# Designing an antibody against an Actinomycetes carrier domain

A single tryptophan, the only one in the target sequence, lies in a mostly helical site among acidic side chains, leucines, alanines and an arginine. The target is a carrier domain-containing protein from Actinomycetes, and the binder is an antibody Fv with a heavy chain (HC) and a light chain (LC).

Target sequence: MTTSASRTLTDTDFAALLHGVGLDRRRGPESWSTTFADLDLDSLARVELASRIKGRLGVEVEDRVTADSTPAEVLDLVNDLAGARAGLA

Starting design: VH: QVQLVQSGAEVKKPGASVKVSCKGSGYTFTDYIYHWVRQAPGQRLEWIGEILPEVLSIKYNQKFKGRVTLTVDISASTAYMELSSLRSEDTAVYYCARRDVRKGLRLDIWGQGTLVTVSS VL: DVVMTQSPLSLPVTPGEPASISCRSSQSVVTSYGVTYFNWYLQKPGQSPQLLIYGASKRASGVPDRFSGSGSGTDFTLKISRVEAEDVGVYYCMQRFQYPITFGQGTKVEIK

Here is the predicted structure of the unmutated complex.
């Protein structure tokens, strides 16, 4: 019923994705301004995050996410790209 | 050297259209979203819209709905803004600015501005 | 639309003295995860706007440390600890929390 319409990634969905790739369960949205490096999310975690985003939203972000990126920046990027994908579909 | 260079000043009559160009150099053009902002004499800055070249994501200020068209030419590293059905209140300096898609808080580089004058 | 209201609109200053500019947004421009979609820009005479402060408090590259930003939610302040002649121009606040992107009216800073 709801699977095809989500063209932006909600805060709740994004929190689940971050925990799913290894963000400490004790860290909530307040940590999303901290870099992946400082959150101890290494290149494998970042690749897995990008893979799950691609599977869910059909957008490619892997080449734009680095150790110096923050979760908040990734969310903003995803929502920019997902909106464009929705407009084209 | 990173820069945005805009086309020159334009004088137009009411009812005409204007197309302003914004050429980016010194960086990867498709890594940025291009914003258009205008400033009428004595008025605040007014956002017109934005375009992301890679996936052609376009957003417009509803105030300009139906009169503005944003486009890009990636091979020329150039963004364009076309405003139609010009009126005297469209007289303004038109700016382009870029925002890094990866660092979404910053419109960090602005073009020099293009004066568009609409008069009979 | 989010309305951005600056005060004062005109600010004559003496070189070497501090200056303070306020901006209030008609609604919060902070996300649930604490990111503030609020920037300060300076438009020097005859020039295009230049980014000074992003995220309410972070200085853009090349901006002197005499510029500082603070605030949260709806109330924001730009401070210049010691005004220099090159600081004259019109200062604008801006939000990108919600479309359309909106700017304040501007604060004209000039040497008296």
């Amino acid at each position: 019923m709801t699977t095809s319409a989500s063209r932006t990634l909600t805060d709740t969905d994004f929190a689940a994705l971050l925990h799913g790739v290894g963000l400490d369960r004790r860290r909530g949205p307040e940590s999303w301004s901290t870099t992946f490096a400082d959150l101890d999310l290494d290149s494998l975690a970042r690749v897995e995050l990008a893979s799950r985003i691609k599977g869910r939203l059909g957008v490619e972000v892997e080449d734009r996410v680095t150790a110096d990126s923050t979760p908040a920046e990734v969310l903003d990027l995803v929502n920019d790209l997902a909106g464009a994908r929705a407009g084209l579909a | 050297q990173v820069q945005l260079v805009q086309s020159g000043a334009e004088v137009k009559k009411p009812g005409a259209s204007v197309k302003v160009s914004c050429k980016g150099s010194g960086y990867t053009f498709t890594d940025y979203i291009y914003h258009w902002v205008r400033q009428a004499p004595g008025q605040r800055l007014e956002w017109i819209g934005e375009i992301l070249p890679e996936v052609l994501s376009i957003k417009y200020n509803q105030k300009f709905k139906g009169r503005v068209t944003l486009t890009v030419d990636i091979s020329a590293s150039t963004a364009y803004m076309e405003l139609s059905s010009l009126r005297s209140e469209d007289t303004a300096v038109y700016y382009c600015a870029r925002r890094d898609v990866r660092k979404g808080l910053r419109l960090d580089i602005w073009g020099q501005g293009t004066l568009v004058t609409v008069s009979s | 639309d989010v309305v951005m209201t600056q005060s004062p609109l005109s600010l004559p200053v003496t070189p070497g003295e501090p200056a303070s500019i306020s901006c209030r947004s008609s609604q919060s421009v902070v996300t649930s995860y604490g990111v503030t979609y609020f920037n300060w820009y300076l438009q020097k005479p005859g020039q295009s706007p230049q980014l000074l402060i992003y995220g309410a408090s972070k200085r853009a590259s090349g901006v002197p440390d005499r510029f500082s930003g603070s605030g949260s939610g709806t109330d924001f302040t730009l401070k210049i600890s010691r005004v220099e002649a090159e600081d004259v121009g019109v200062y604008y606040c801006m939000q990108r929390f919600q479309y359309p992107i909106t700017f304040g009216q501007g604060t004209k800073v000039e040497i008296k």

All structures and outcomes here are computed predictions, untested by experiment. Numbering runs sequentially along each chain, without an antibody numbering scheme. Binder residues carry the label HC or LC, and unlabelled residues belong to the target.

In the starting model, HC Asp31 and HC Glu54 form salt bridges with Arg64. HC Lys103 pairs with Glu73, LC Arg96 with Asp76, and HC Arg99 with both Asp76 and Asp80, while LC Tyr33 lies against Trp32. Each trial makes one replacement in the current lead, the best design so far, and is judged against it. The starting design is the first lead.

## Trial 1

Q: HC Leu52, in CDR-H2, just grazes the target's Leu81. What does HC L52N do?

A: It is expected to hurt badly, and no reliable pose emerges. Although its contact is slight, the leucine may support the loop or a nonpolar patch in a way that polar asparagine cannot.

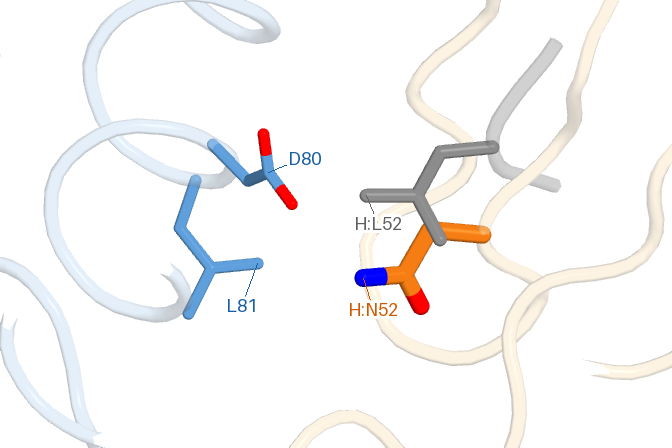
HC L52N near Asp80 and Leu81, with the old side chain gray, the new one orange and target residues blue. The close-ups each come from a single predicted structure, whose polar contacts are dashed; only those that persist from model to model count as bonds in the text.

## Trial 2

Q: HC Ser57, also in CDR-H2, rests against Ala84. How does HC S57Y fare?

A: This replacement is expected to hurt. Tyrosine reaches Asp80 as well as Ala84, but HC Ile33 loses its contact with Asp80. The bulky ring may make room for itself by disturbing the neighboring fit.

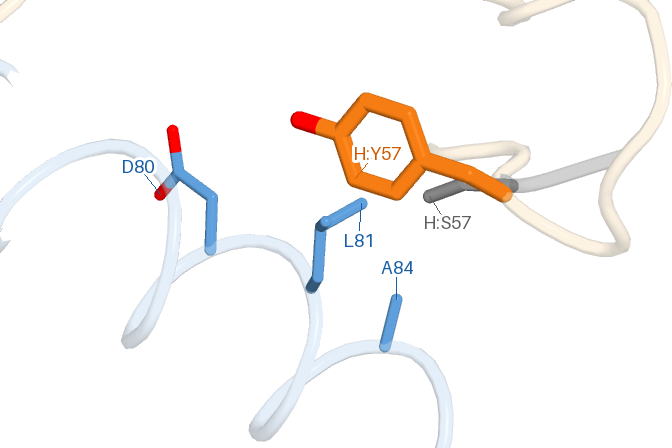
HC S57Y with Asp80, Leu81 and Ala84, the old binder laid onto the new pose.

## Trial 3

Q: HC Thr30, in CDR-H1, makes only glancing contact with Arg64. What follows from HC T30F?

A: Little change is expected, and the current lead stays. Phenylalanine also just brushes Arg64, so its larger surface apparently finds nothing more to cover.

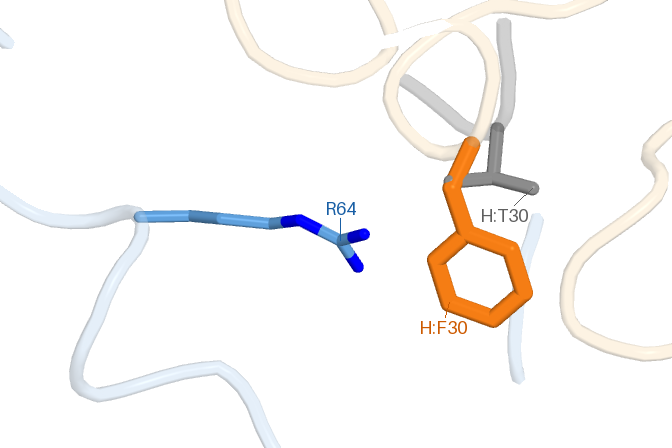
HC T30F beside the target's Arg64.

## Trial 4

Q: LC Tyr33, in CDR-L1, nestles among Asp11, Pro29, Trp32, Ala72 and Leu75. What happens when LC Y33F removes its hydroxyl?

A: The replacement is expected to hurt severely, leaving the binder's placement uncertain. Since the ring remains, the hydroxyl seems important, perhaps for suiting the polar surroundings of Asp11. The modelled contacts show no hydrogen bond to confirm this.

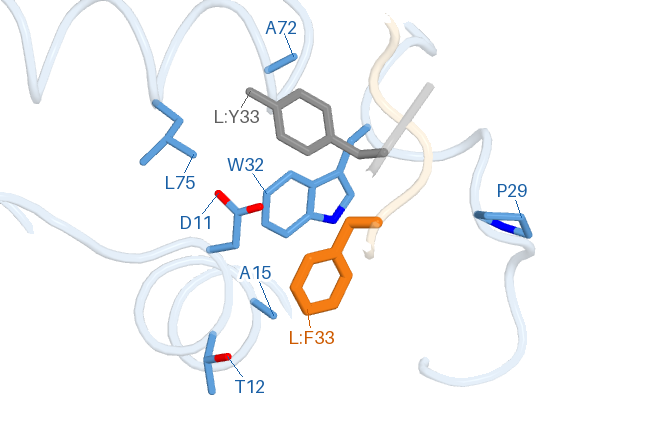
LC Y33F among Asp11, Pro29, Trp32, Ala72 and Leu75.

## Trial 5

Q: HC S57I puts a branched, nonpolar side chain in place of the serine that meets Ala84. What is the effect?

A: The prediction is about even, so serine stays. Isoleucine lies against Leu81 and Gly83 instead of Ala84, possibly an exchange of contacts of similar worth.

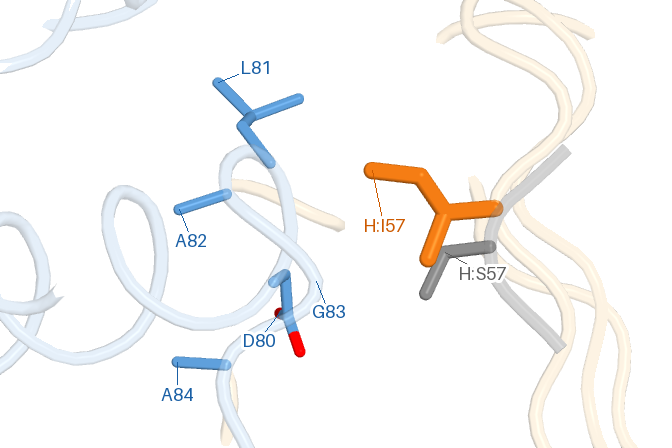
HC S57I beside the target stretch from Asp80 to Ala84.

## Trial 6

Q: HC Arg102, in CDR-H3, lies against the target's Arg64. How does the uncharged replacement HC R102N compare?

A: It is expected to make no real difference and is not kept. Asparagine still meets Arg64, and HC Leu52 now settles against Leu81. This position seems not to need arginine's length or charge.

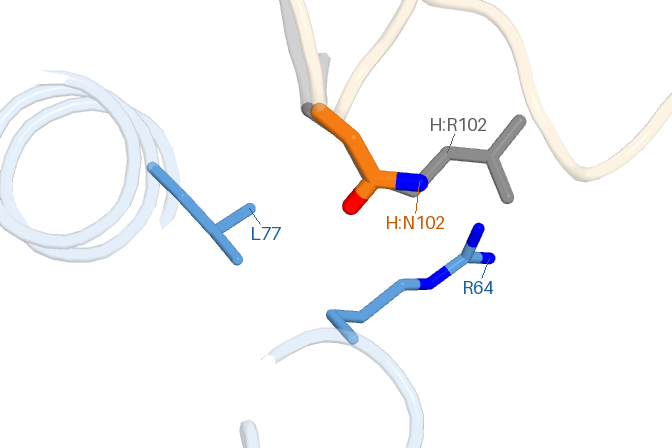
HC R102N with Arg64 and Leu77.

## Trial 7

Q: LC Y33L exchanges the tyrosine beside Trp32, Pro29 and Leu75 for an aliphatic side chain. What results?

A: Leucine is expected to hurt greatly, and the complex cannot be modelled with confidence. Nonpolar character alone appears insufficient, since leucine lacks both the flat ring and the polar tip of tyrosine.

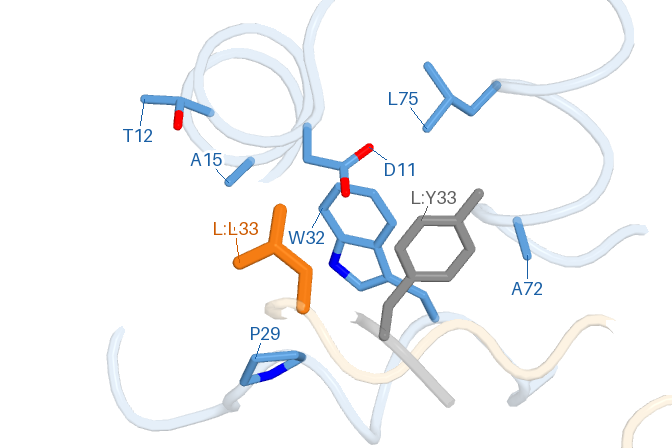
LC Y33L among Asp11, Pro29, Trp32, Ala72 and Leu75.

## Trial 8

Q: HC S57D brings a negative charge to the position where serine touches Ala84. How does the design respond?

A: The charge is expected to hurt a great deal, and no dependable pose remains. Repulsion is a plausible cause, because the target's Asp80 is nearby and already has the acidic HC Glu50 close to it.

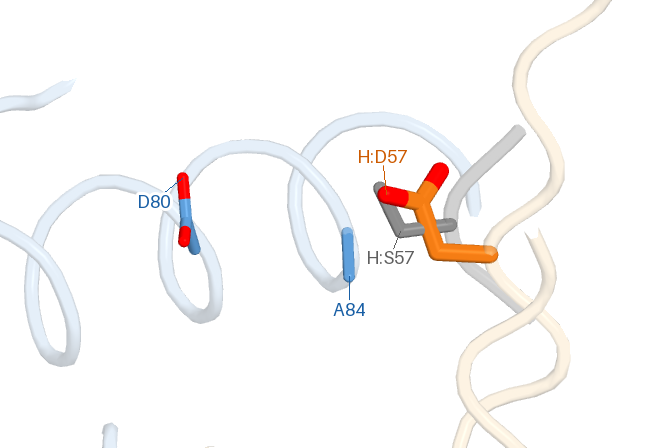
HC S57D with Asp80 and Ala84.

## Trial 9

Q: LC Thr36, in CDR-L1, has no consistent contact with the target. What comes of removing a methyl group with LC T36S?

A: This is expected to help, and the variant becomes the current lead. Serine makes no lasting target contact either, so contacts do not explain the gain. An indirect effect on the loop carrying LC Tyr33 and LC Tyr37 is possible.

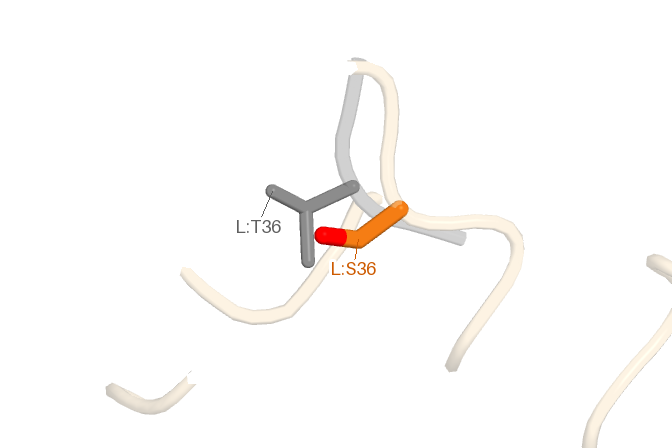
LC T36S, with no target residue close enough to be drawn.

## Trial 10

Q: LC Tyr99, in CDR-L3, only skims Asp80. What does LC Y99D do to the current lead?

A: Aspartate is expected to hurt badly, with no trustworthy placement of the binder. An added acid near Asp80 probably repels it, and losing the ring may also remove support within the antibody.

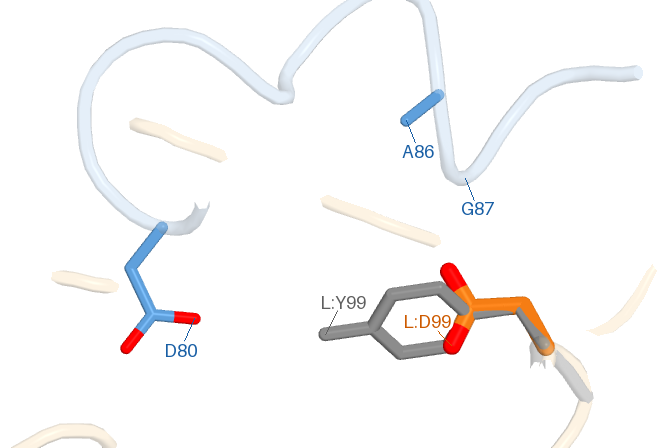
LC Y99D with Asp80, Ala86 and Gly87, the variant laid onto the earlier design's pose.

## Trial 11

Q: With LC Ser36 in place, HC Ser57 only brushes Asp80 and Ala84. How does HC S57I fare in this background?

A: Here it is expected to help, and it joins LC T36S in the current lead. Isoleucine rests on Leu81, a natural nonpolar pairing. The same replacement is neutral in trial 5, perhaps because serine there has a firmer contact to give up.

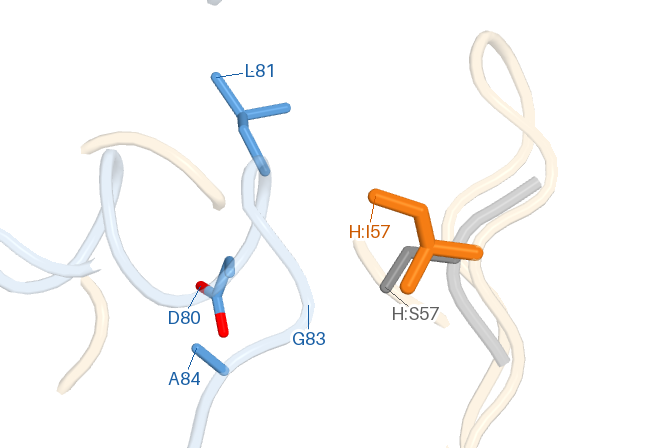
HC S57I with Asp80, Leu81, Gly83 and Ala84.

## Trial 12

Q: LC Tyr37, in CDR-L1, presses against Asp76 and hydrogen bonds to it. What is the effect of LC Y37N?

A: It is expected to hurt severely. Asparagine keeps no stable contact with the target. Its amide can donate hydrogen bonds, but the side chain is probably too short to reach Asp76.

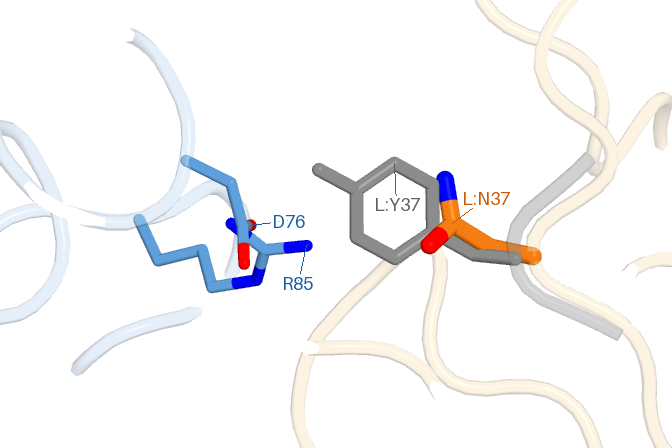
LC Y37N with Asp76 and Arg85.

## Trial 13

Q: HC Gly104, in CDR-H3, sits just within reach of Asp76. What happens when HC G104K adds a positive side chain?

A: Lysine is expected to hurt greatly, and the model finds no convincing pose. Despite the opposite charge nearby, there may be no room for a long side chain, or the loop may need a backbone shape that favors glycine.

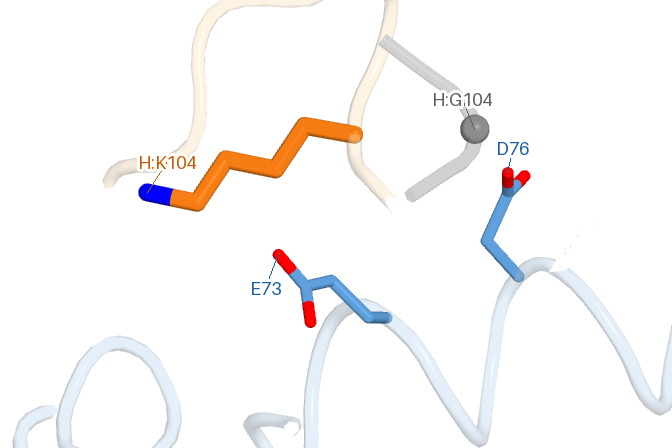
HC G104K with Glu73 and Asp76.

## Trial 14

Q: HC Arg99, in CDR-H3, forms salt bridges with Asp76 and Asp80. How does HC R99T turn out?

A: This replacement is expected to hurt a great deal, and the arrangement of the complex becomes uncertain. Short, neutral threonine cannot form either salt bridge, which likely leaves the acidic helix face short of a partner.

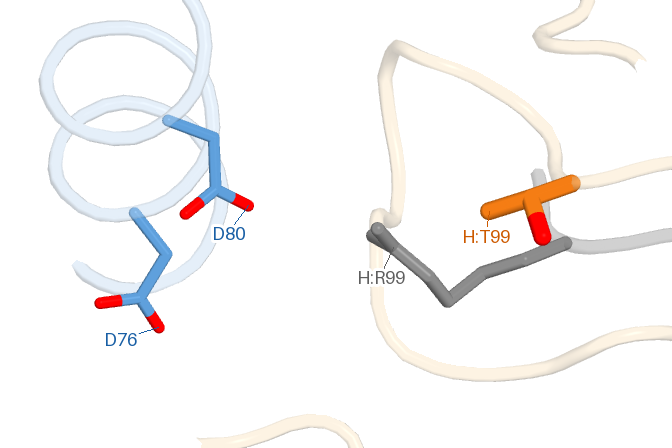
HC R99T with Asp76 and Asp80.

## Trial 15

Q: LC Ser32, in CDR-L1, hydrogen bonds to Asp11. What follows from LC S32E?

A: Glutamate is expected to hurt badly, and no credible pose is found. A small hydrogen bond donor gives way to a longer, negative side chain, probably turning attraction to Asp11 into repulsion.

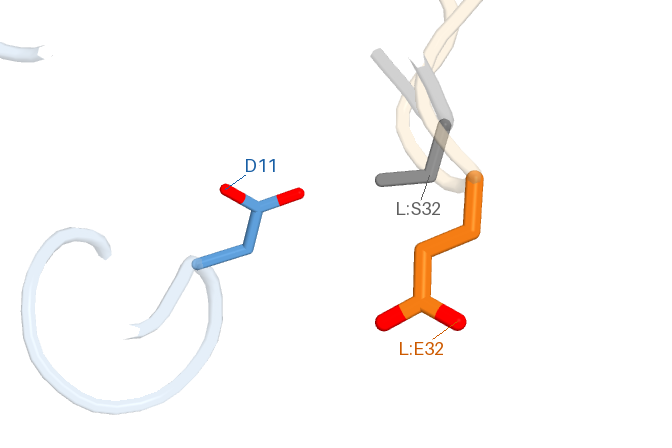
LC S32E beside the target's Asp11.

## Trial 16

Q: In the current lead, HC Val101 of CDR-H3 leans on Arg64. What does the slightly larger side chain of HC V101L do?

A: Leucine is expected to help and is carried forward with LC T36S and HC S57I. It contacts Leu77 and Asp80 as well as Arg64, while HC Arg99 loses its salt bridge with Asp76. Fuller packing against the helix seems to outweigh that loss.

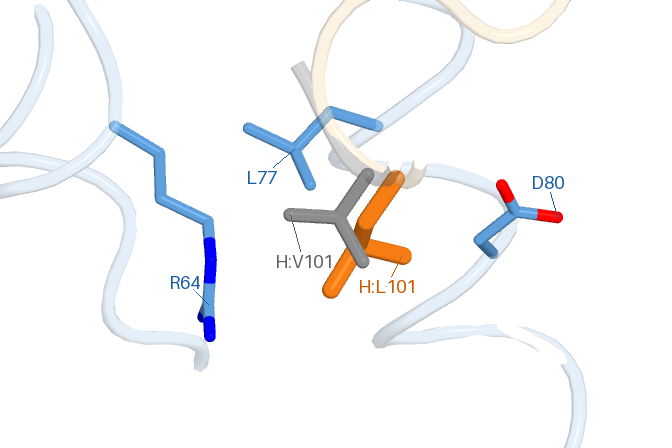
HC V101L with Arg64, Leu77 and Asp80.

## Trial 17

Q: HC Arg99 now forms a salt bridge with Asp80 alone. How does HC R99K, which keeps the positive charge, compare?

A: It is expected to hurt, so arginine stays. Lysine pairs with both Asp76 and Asp80, and LC Phe97 gains a contact with Gly87, so the contacts do not account for the decline. Arginine's broad, flat tip may provide a fit that charge alone does not.

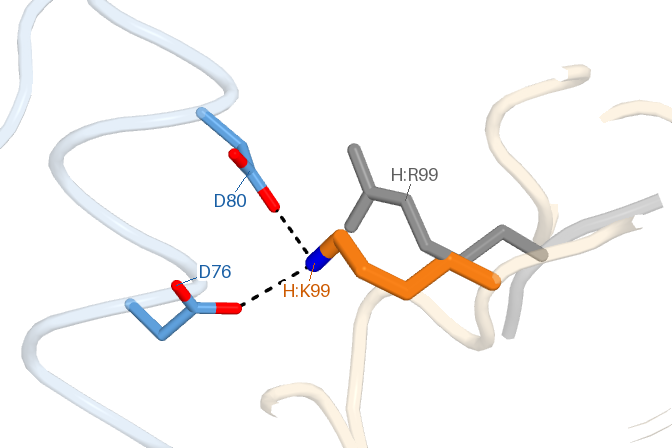
HC R99K with Asp76 and Asp80.

## Trial 18

Q: LC Tyr33 still sits among Asp11, Pro29, Trp32, Ala72 and Leu75. What happens with the flexible side chain of LC Y33M?

A: Methionine is expected to hurt severely. It touches Asp11 and Trp32 and makes a backbone hydrogen bond with Asp11, but gives up Pro29, Ala72 and Leu75. Elsewhere, HC Arg99 regains Asp76 and LC Val35 meets Ala72, while HC Thr30 loses a backbone hydrogen bond with Arg64 and HC Ile57 leaves Leu81. Methionine probably fills the patch less well than tyrosine, letting the wider interface shift.

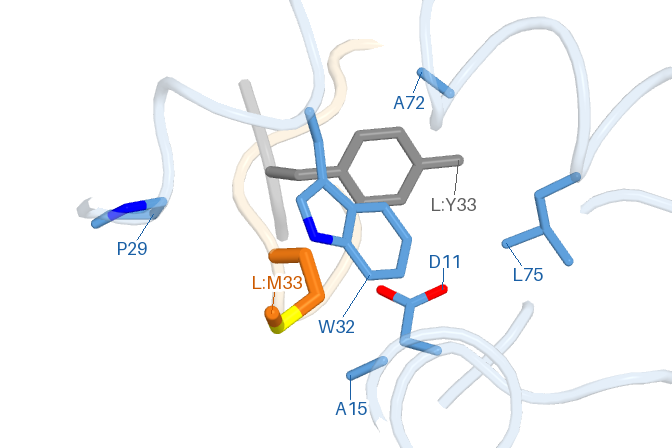
LC Y33M among Asp11, Pro29, Trp32, Ala72 and Leu75.

## The final design

The best design is the lead from trial 16, carrying LC T36S, HC S57I and HC V101L. It is predicted to be far better than the start, and its interface is modelled with confidence.

Final design: VH: QVQLVQSGAEVKKPGASVKVSCKGSGYTFTDYIYHWVRQAPGQRLEWIGEILPEVLIIKYNQKFKGRVTLTVDISASTAYMELSSLRSEDTAVYYCARRDLRKGLRLDIWGQGTLVTVSS VL: DVVMTQSPLSLPVTPGEPASISCRSSQSVVTSYGVSYFNWYLQKPGQSPQLLIYGASKRASGVPDRFSGSGSGTDFTLKISRVEAEDVGVYYCMQRFQYPITFGQGTKVEIK

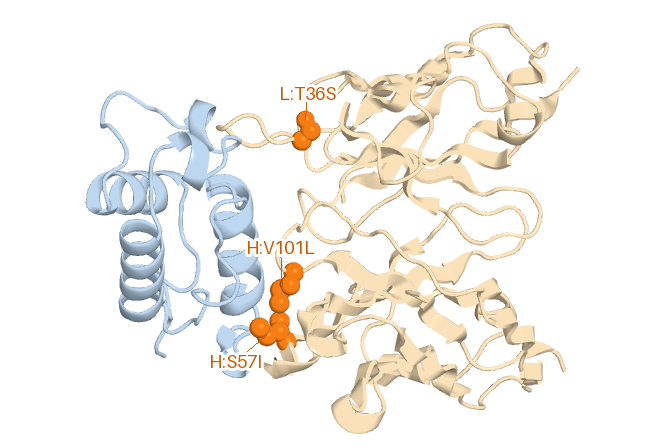
The whole final complex, with the target pale blue, the binder pale orange and side chains that differ from the start as orange spheres.

## What this target wants from a binder

Around Trp32, the predictions favor tyrosine at LC 33, where phenylalanine, leucine and methionine all fall far short. In the same loop they favor a small hydrogen bond donor, LC Ser32, for Asp11 and a long one, LC Tyr37, for Asp76.

Along the acidic helix, the favored partners are positive. HC Arg99 meets Asp80 and is preferred over both lysine and threonine. HC Lys103 pairs with Glu73 and LC Arg96 with Asp76, while HC Asp31 and HC Glu54 engage Arg64 in its loop, although no trial tests those binder residues.

Near Leu77 and Leu81, the predictions favor medium-sized aliphatic side chains: leucine at HC 52 and HC 101, and isoleucine at HC 57 once LC Ser36 is present. That serine is itself favored without any consistent target contact. HC 30 and HC 102 each tolerate the one replacement tried.

The predictions argue against new acids near Asp11 or Asp80, a bulky ring at HC 57, and lysine in place of HC Gly104. They also caution against judging a position by its contacts alone, since lightly touching residues can be costly to replace and added contacts can accompany a poorer design.